Nanobody design against a Clostridium LysR family transcriptional regulator

Target, a LysR family transcriptional regulator from Clostridium (possibly a single domain): MNLNQLYYFKTVAKLEHYGKASEVLNISQPSLSYAISSLEDELGTYLFEKQGRNIVITKYGKVFLKYVEDSLEQLELGKKR

Starting nanobody, numbered sequentially along the chain: QVQLQESGGGLVQAGGSLRLSCAASGNIFDILAMGWYRQAPGKEREFVAGIDDYGTTYYADSVKGRFTISRDNAKNTVYLQMNSLKPEDTAVYYCAVFAWLRAPPGGFRGYWGQGTQVTVSS

Computed backbone of the complex, before any changes:
Amino acid sequence: MNLNQLYYFKTVAKLEHYGKASEVLNISQPSLSYAISSLEDELGTYLFEKQGRNIVITKYGKVFLKYVEDSLEQLELGKKR
Amino acid sequence: QVQLQESGGGLVQAGGSLRLSCAASGNIFDILAMGWYRQAPGKEREFVAGIDDYGTTYYADSVKGRFTISRDNAKNTVYLQMNSLKPEDTAVYYCAVFAWLRAPPGGFRGYWGQGTQVTVSS
């Protein structure tokens, strides 16, 4: 698990679209897909699922996202000190 | 479950060509991205080429202009045409497939091939 994976996960969760997220992050969509897949492998569960043509965050993904957002905020606060 | 069938590797002289293929089968709803990574002895695995579900292609700088990635969505197969091969291209090439699985739960997963040796002699 690394900070880039967490920022990528947060961005996909916000935009609910891998293509749009990859554009915002300025990385290739395959690289974004790899990063999210690697994070899911470490967690042992899915973070996203497909509902029709749309992606949606899973229940676990919502819980994990809360911790990710809190953790990244703490790191940003620490950097300001 | 998803299985990957890799083929097309081997030994070739510098300046030669090879075509790798990787077919995905199993419980796949939709393939978001496919690609190739490679690993030379004593080196880390590195990105070679990728293709997304819109058909947009991506290449490592070291292979641009020499390698071409394509996909056949009807067969869930990705191809890597490798031209003007150099000894530095010698590696094990791994197919990667990132896909949405059929319900339940219909989640997102990454799958990797067993690897295909490509050897380029001078």
């Amino acid at each position: 698990m690394n900070l880039n994976q967490l920022y990528y996960f947060k961005t996909v969760a916000k935009l609910e679209h891998y293509g749009k997220a990859s554009e915002v992050l300025n990385i290739s969509q395959p690289s974004l897909s790899y990063a999210i897949s690697s994070l899911e492998d470490e967690l042992g569960t899915y973070l996203f699922e497909k509902q029709g043509r749309n992606i949606v965050i899973t229940k676990y993904g919502k819980v994990f996202l809360k911790y990710v957002e809190d953790s990244l905020e703490q790191l940003e606060l620490g950097k300001k000190r | 479950q998803v299985q990957l069938q890799e083929s097309g590797g081997g030994l070739v002289q510098a300046g030669g060509s090879l075509r790798l293929s990787c077919a995905a089968s199993g419980n796949i709803f939709d393939i978001l991205a496919m690609g190739w990574y490679r690993q030379a002895p004593g080196k880390e695995r590195e990105f070679v080429a990728g293709i997304d579900d819109y058909g947009t292609t991506y290449y490592a700088d070291s292979v641009k202009g020499r390698f071409t990635i394509s996909r056949d969505n009807a067969k869930n197969t990705v191809y890597l045409q490798m031209n003007s091969l150099k000894p530095e291209d010698t590696a094990v090439y791994y197919c990667a497939v990132f896909a949405w699985l059929r319900a339940p739960p219909g989640g997102f997963r990454g799958y990797w091939g067993q690897g295909t040796q490509v050897t380029v002699s001078s």

Nothing here was measured; all structures and effects on binding were computed.

Trial 1 made I51V, Y58T and P105Y in the starting nanobody, the first baseline, and the predicted binding call was a loss. In the binder's CDR2, Tyr58 had rested against target Ser28 and Pro30, while Ile51 only grazed Pro30. In CDR3, Pro105 had lain against target Tyr46. Threonine may have been too short to replace the Tyr58 ring, but the variant could not be placed reliably and no single change could be blamed.

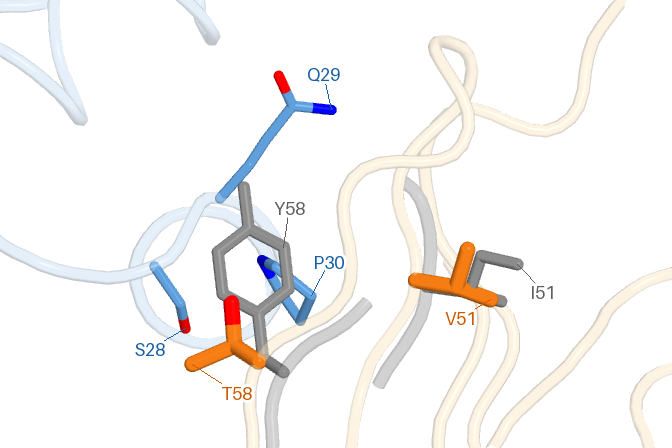
Y58T and I51V beside target Ser28, Gln29 and Pro30, with old side chains gray, new ones orange and target residues blue. Throughout, dashed lines are the polar contacts of just the one model drawn; the text follows the consensus of the predictions, so the two can differ.

Trial 2 combined F98S, F108N and G110L, and predicted affinity was severely compromised. All three CDR3 positions had met one target helix: Phe98 covered its Ser33, Tyr34 and Ser37, Phe108 covered Ser33, Ile36 and Ser37, and the Gly110 backbone hydrogen-bonded to Ser37. Binder Phe108 also packed against target Tyr18. No dependable complex emerged. Replacing two aromatic rings with small polar groups probably removed much nonpolar contact, and leucine may have crowded the helix.

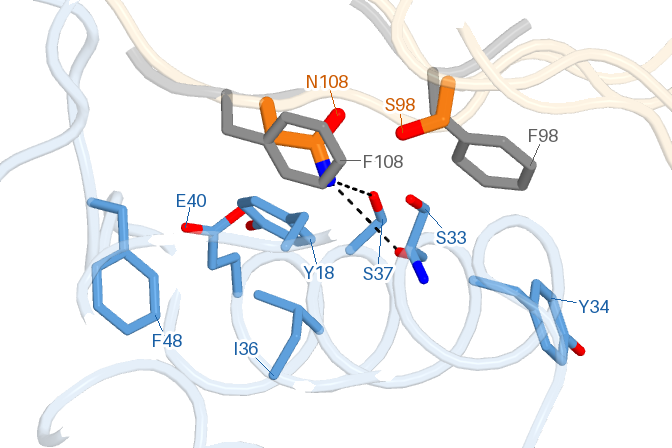
F108N and F98S with target Tyr18, Ser33, Tyr34, Ile36 and Ser37.

Trial 3 introduced D53Y, G106K and F108Y, and as a result much of the predicted affinity was lost. Binder Asp53 had hydrogen-bonded to target Gln29, while binder Gly106 and Phe108 paired backbone to backbone with target Lys50 and Phe48, respectively. The variant's placement was uncertain. Losing the aspartate's bond or burying a new hydroxyl at position 108 were both plausible costs.

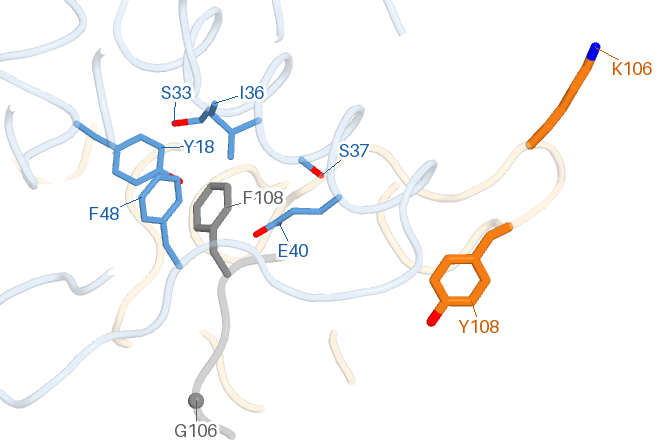
F108Y and G106K laid onto the earlier pose, near target Tyr18, Ser33, Ile36, Ser37, Glu40 and Phe48.

Trial 4 carried Y54I, G106N and F108Y, and if tested was expected to come out far behind the baseline. Binder Tyr54 had only brushed target His17, and binder Gly106 had held target Lys50 through its backbone. There was no trustworthy model of the new contacts. F108Y was shared with the previous trial, which suggested, without isolating it, that a hydroxyl fitted poorly where the plain ring had packed.

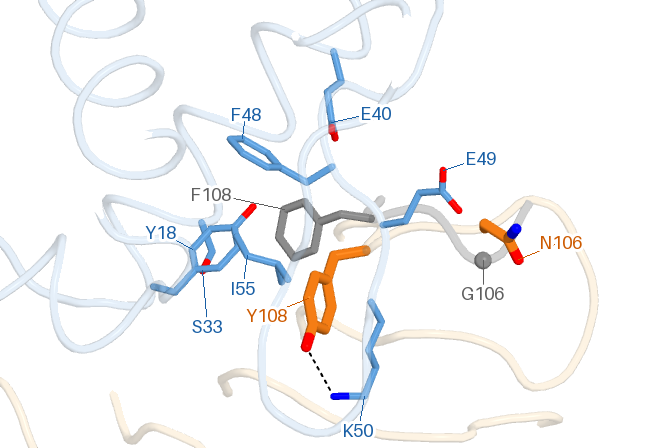
F108Y and G106N near target Tyr18, Phe48, Glu49, Lys50 and Ile55.

Trial 5 made L32S, F108W and R109M, and the computed consequence for complex formation was a large loss. Leu32, in CDR1, had leaned on target Tyr18 and Gln29. Binder Arg109 had formed a salt bridge with target Asp41 and lain along target Tyr46. The changes shrank a nonpolar side chain, enlarged the ring at 108 and removed a charge. Any of these could have mattered, and the variant found no convincing position on the target.

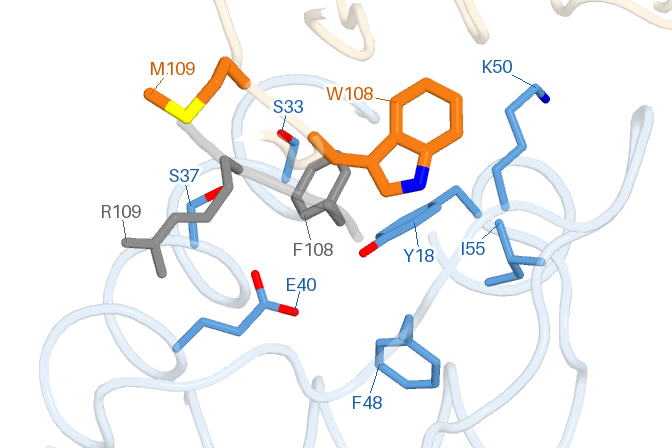
F108W and R109M near target Tyr18, Ser33, Ser37, Glu40 and Phe48.

Trial 6 paired G107P with F108L, and the predicted binding call was a heavy loss. Binder Gly107 had made only glancing contact with target Tyr46, Phe48 and Glu49, whereas its neighbour Phe108 was closely engaged. Leucine is nonpolar too, but lacks the reach and flat face of a ring, so it may have underfilled the site. The new complex was too uncertain to confirm this.

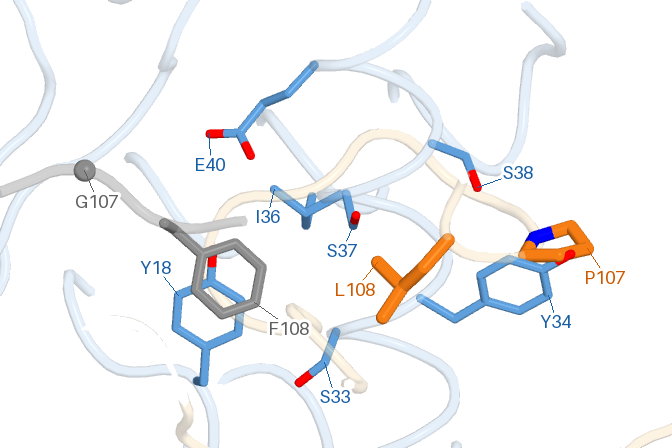
F108L and G107P laid onto the earlier pose, near target Tyr18, Ser33, Tyr34, Ile36 and Ser37.

Trial 7 combined D30Y and R109M, and modelled affinity was badly compromised. Binder Asp30 had formed a salt bridge with target Lys50, as binder Arg109 had with target Asp41. Neither replacement is charged, so poorer charge matching was one possible cause and the bulk of tyrosine another. No reliable structure was available to separate them.

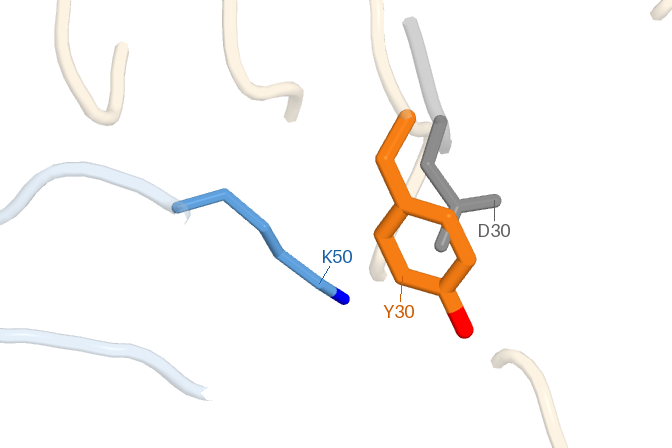
D30Y laid onto the earlier pose, beside target Lys50.

Trial 8 introduced D30E, L101P and R109K, with the result that predicted affinity fell. The charges that had faced target Lys50 and Asp41 were kept, though on side chains of different length and shape. Binder Leu101 had scarcely reached target Tyr46, but proline there might have distorted CDR3 beside Trp100, which packed against target Tyr18, Phe48, Glu49, Lys50 and Ile55. The binding mode was unresolved, and the starting nanobody remained the baseline.

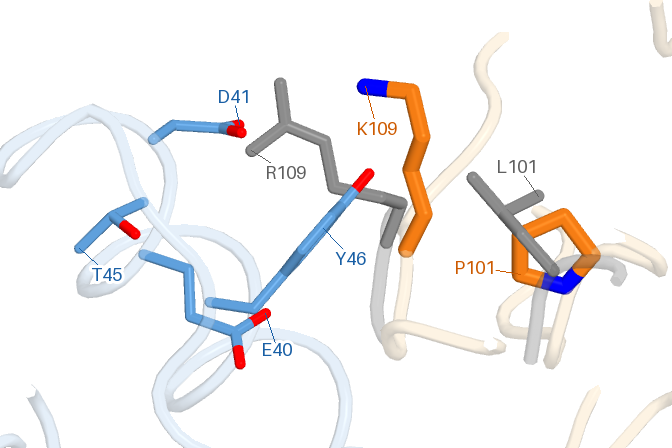
R109K and L101P near target Glu40, Asp41, Thr45 and Tyr46.

Trial 9 carried I51F and G106K, and in a test was expected to finish ahead of the baseline. Binder Phe51 still only grazed target Pro30, and Lys106 kept glycine's backbone bond to target Lys50. The differences lay elsewhere: framework Tyr37 gained a hydrogen bond to the backbone of target Pro30, and framework Arg45 and Phe47 met target Tyr34 and Ser28, respectively. Binder Phe108 lost its backbone bond to target Phe48. The larger residue at 51 may have adjusted how the framework sat, but neither change was tried alone. Both were carried forward.

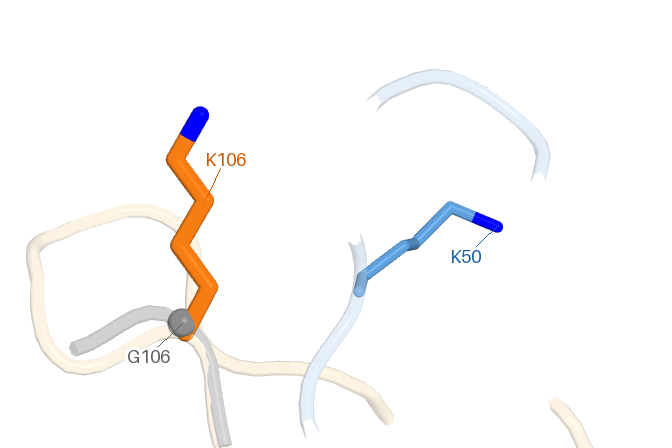
G106K beside target Lys50.

Trial 10 made A103G, P105G and G107P in CDR3, and the predicted effect on complex formation was a gain. Binder Pro107 took over the packing against target Tyr46 from Pro105, while Gly105 formed a backbone bond with target Lys50. Position 103 had no lasting contact before or after. Binder Phe108 recovered its bond to target Phe48, although binder Arg45, Phe47 and Tyr58 let go of target Tyr34, Ser28 and Gln29, respectively. Moving the proline may have helped the loop follow the target strand. All three changes entered the baseline.

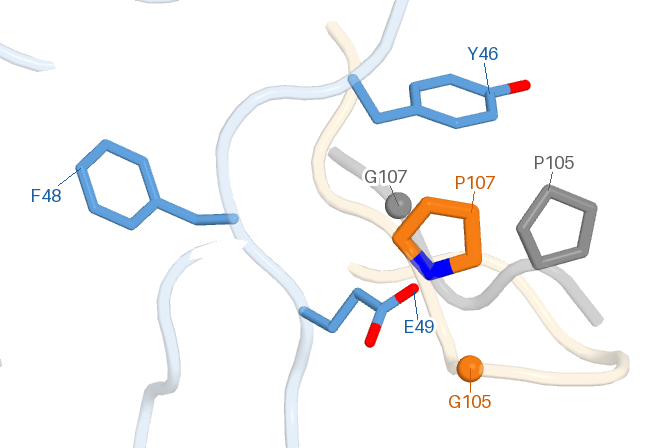
G107P and P105G with target Tyr46, Phe48 and Glu49.

Trial 11 paired D52E with D53L in CDR2, and the computed binding call was a large loss. Binder Glu52 packed against target Gln29 as Asp52 had, but Leu53 hardly reached that residue, and the hydrogen bond from Asp53 was gone. A leucine side chain cannot bond to a glutamine amide, which offered a likely explanation, although the longer acid at 52 could also have contributed.

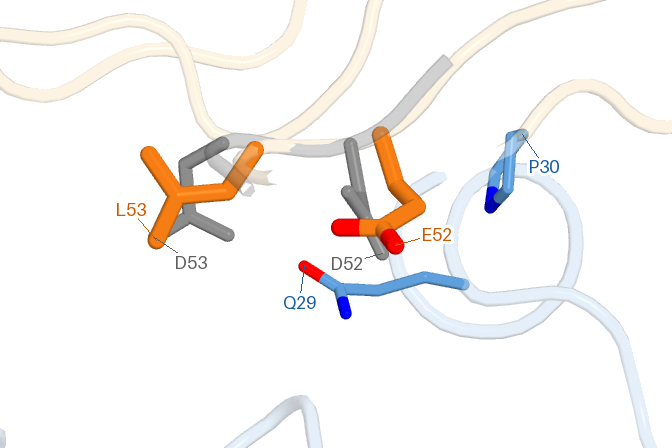
D52E and D53L with target Gln29 and Pro30.

Trial 12 combined D30Q, Y58G and F108L, and predicted affinity was greatly compromised. In this baseline binder Asp30 only skimmed target Lys50, so it seemed to have little contact to lose. The other changes removed one ring from target Ser28 and Pro30 and another from the site around target Tyr18 and Ile36. The variant could not be positioned with confidence, plausibly because two separate patches were weakened together.

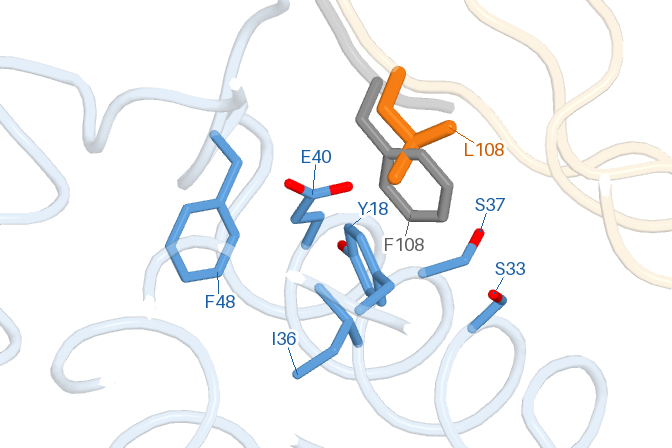
F108L with target Tyr18, Ser33, Ile36, Ser37, Glu40 and Phe48.

Trial 13 introduced P107M and G110S, and as a result modelled affinity dropped sharply. Binder Met107 kept the contact with target Tyr46 and added Glu49, while Ser110 hydrogen-bonded to target Ser37 in place of glycine's backbone bond. However, binder Gly105 lost its bond to target Lys50, and binder Phe108 came away from target Tyr18 and Ile36. The proline, the glycine or both had probably maintained a loop shape that seated Phe108, and new local contacts did not compensate.

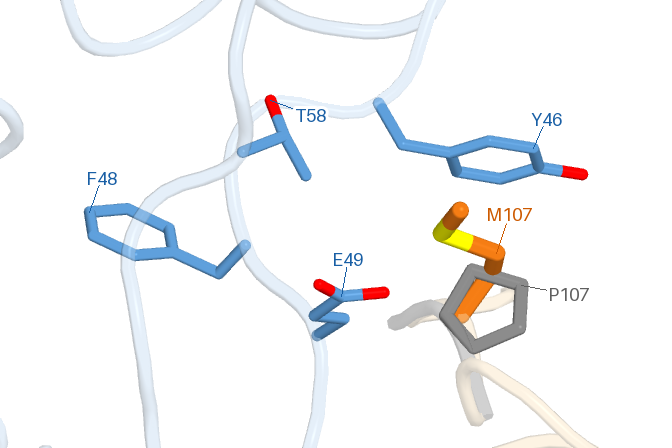
P107M near target Tyr46, Phe48, Glu49 and Thr58.

Trial 14 carried L32Y and F98I, and if tested was expected to trail the baseline by a wide margin. Binder Tyr32 stayed against target Tyr18 and bonded to its backbone, but no longer packed against Gln29. Binder Ile98 met target Gln29 and Pro30 instead of Ser33, Tyr34 and Ser37. The nanobody shifted, restoring the salt bridge from its Asp30 to target Lys50 but costing its Ala33, Tyr37 and Phe47 their contacts with target Pro30. The added polar contacts apparently did not repay the loss of the earlier fit.

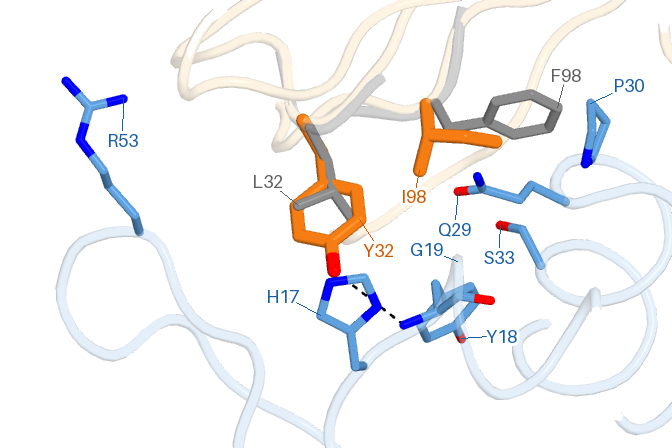
L32Y and F98I, with the old binder laid onto the new pose, near target Tyr18, Gln29, Pro30 and Ser33.

Trial 15 made Y58M alone, and the predicted consequence for complex formation was a loss. Binder Met58 touched target Ser28 and Pro30 just as tyrosine had, so the contact partners did not explain the result. Aromatic rings often stack well on proline, and a flexible methionine may have covered that surface less effectively.

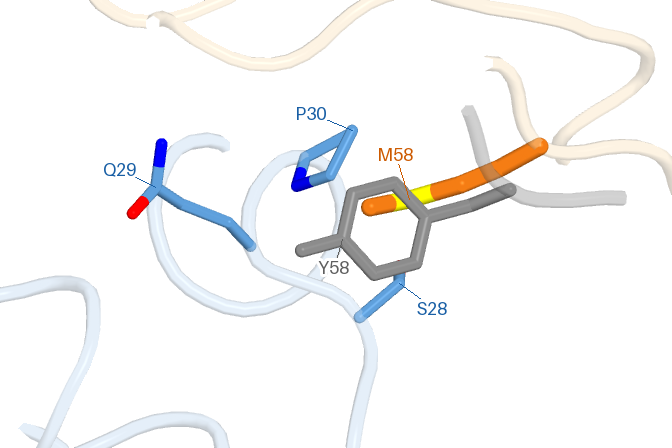
Y58M with target Ser28, Gln29 and Pro30.

Trial 16 isolated F108L, and the modelled binding call was a large loss. Binder Phe108 had packed against target Tyr18, Ser33, Ile36 and Ser37 and bonded to the backbone of Phe48. Leu108 lost that bond and made only faint contact with target Tyr18, Glu40, Tyr46 and Phe48. Nonpolar character alone was evidently insufficient. This change could by itself have accounted for trials 6 and 12.

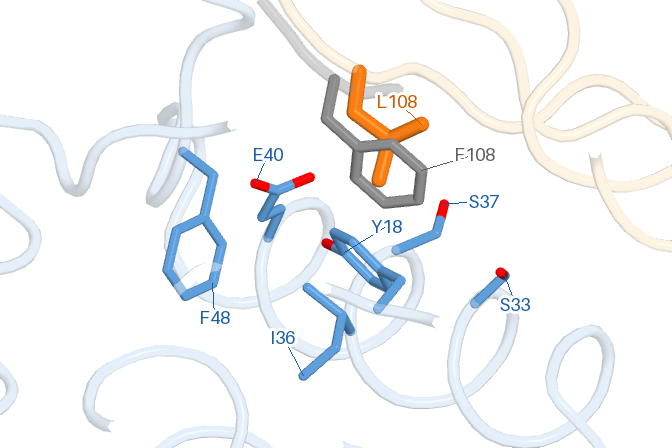
F108L among target Tyr18, Ser33, Ile36, Ser37, Glu40 and Phe48.

Trial 17 made P104G, and predicted affinity was improved. Neither residue at this CDR3 position held a stable contact with the target, and binder Gly105 lost its backbone bond to target Lys50, so the contacts did not account for the gain. Glycine may have relieved strain in the loop by allowing backbone angles that proline forbids. The change joined the baseline.

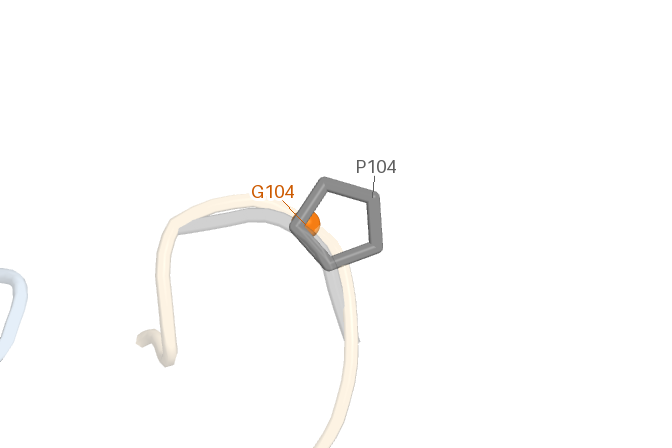
P104G, with no target residue close enough to be drawn.

Trial 18 introduced G110D, and as a result a great deal of predicted affinity was lost. Binder Asp110 pressed against target Ser37 without glycine's backbone hydrogen bond and brought a negative charge close to target Asp41. Binder Phe29, Leu32 and Tyr54 lost interactions with target Lys50, Gln29 and His17, respectively, although binder Asp30 and Tyr58 picked up the first two. Charge repulsion and crowding were both plausible, and crowding would also fit the leucine and serine variants at 110. The change was not kept.

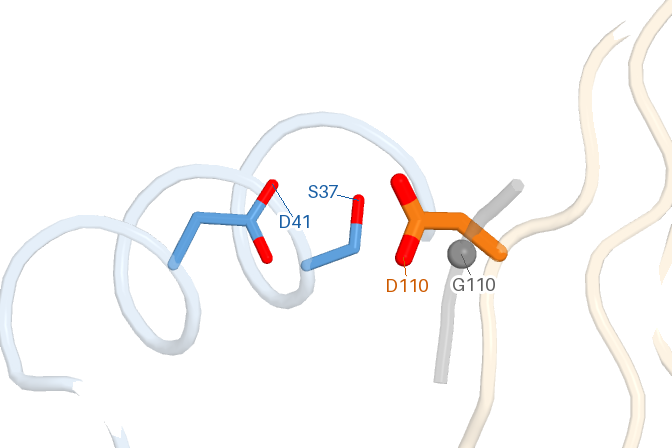
G110D with target Ser37 and Asp41.

The best design was that of trial 17, carrying I51F, A103G, P104G, P105G, G106K and G107P. It was predicted to bind far better than the starting nanobody, with moderate confidence in the modelled interface.

Final sequence: QVQLQESGGGLVQAGGSLRLSCAASGNIFDILAMGWYRQAPGKEREFVAGFDDYGTTYYADSVKGRFTISRDNAKNTVYLQMNSLKPEDTAVYYCAVFAWLRGGGKPFRGYWGQGTQVTVSS

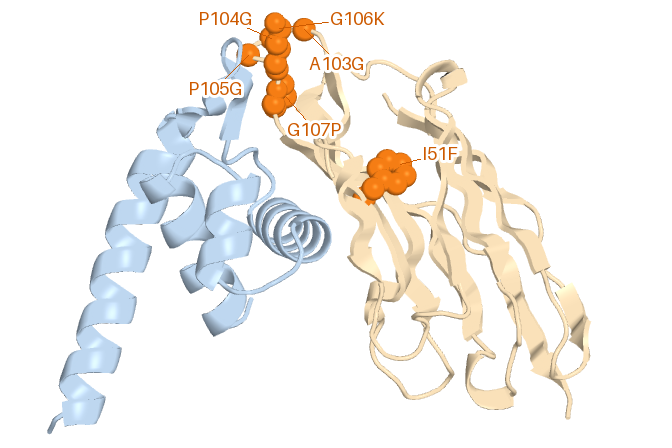
The whole final complex, with the target pale blue, the binder pale orange and side chains that differ from the start as orange spheres.

The predictions favored a binder with three aromatic anchors in CDR3: Phe98 on the target helix at Ser33, Tyr34 and Ser37, Trp100 between target Tyr18 and the strands, and Phe108 against target Tyr18 and Ile36. Evidence was firmest at 108, where leucine alone was very costly and every combination containing asparagine, tyrosine or tryptophan also fared badly. Phe98 was changed only alongside other residues, and Trp100 was never varied. Around these anchors, the favored loop had glycines at 103 to 105, a backbone bond from Lys106 to target Lys50, Pro107 against target Tyr46, and Gly110 close to target Ser37.

Outside CDR3, the models favored the binder's Tyr58 ring over target Pro30 and, on evidence from combined changes, a hydrogen-bonding Asp53 and a nonpolar Leu32 beside target Gln29. Framework Tyr37, Phe47 and Trp112 completed the cover of target Pro30 and Tyr34. Neither starting salt bridge persisted in the final interface, so fit and loop shape appeared to matter more than charge pairing. The predictions argued against replacing the contacting rings, putting a side chain at 110 (especially an acid near target Asp41), or adding local contacts at the cost of unseating Phe108.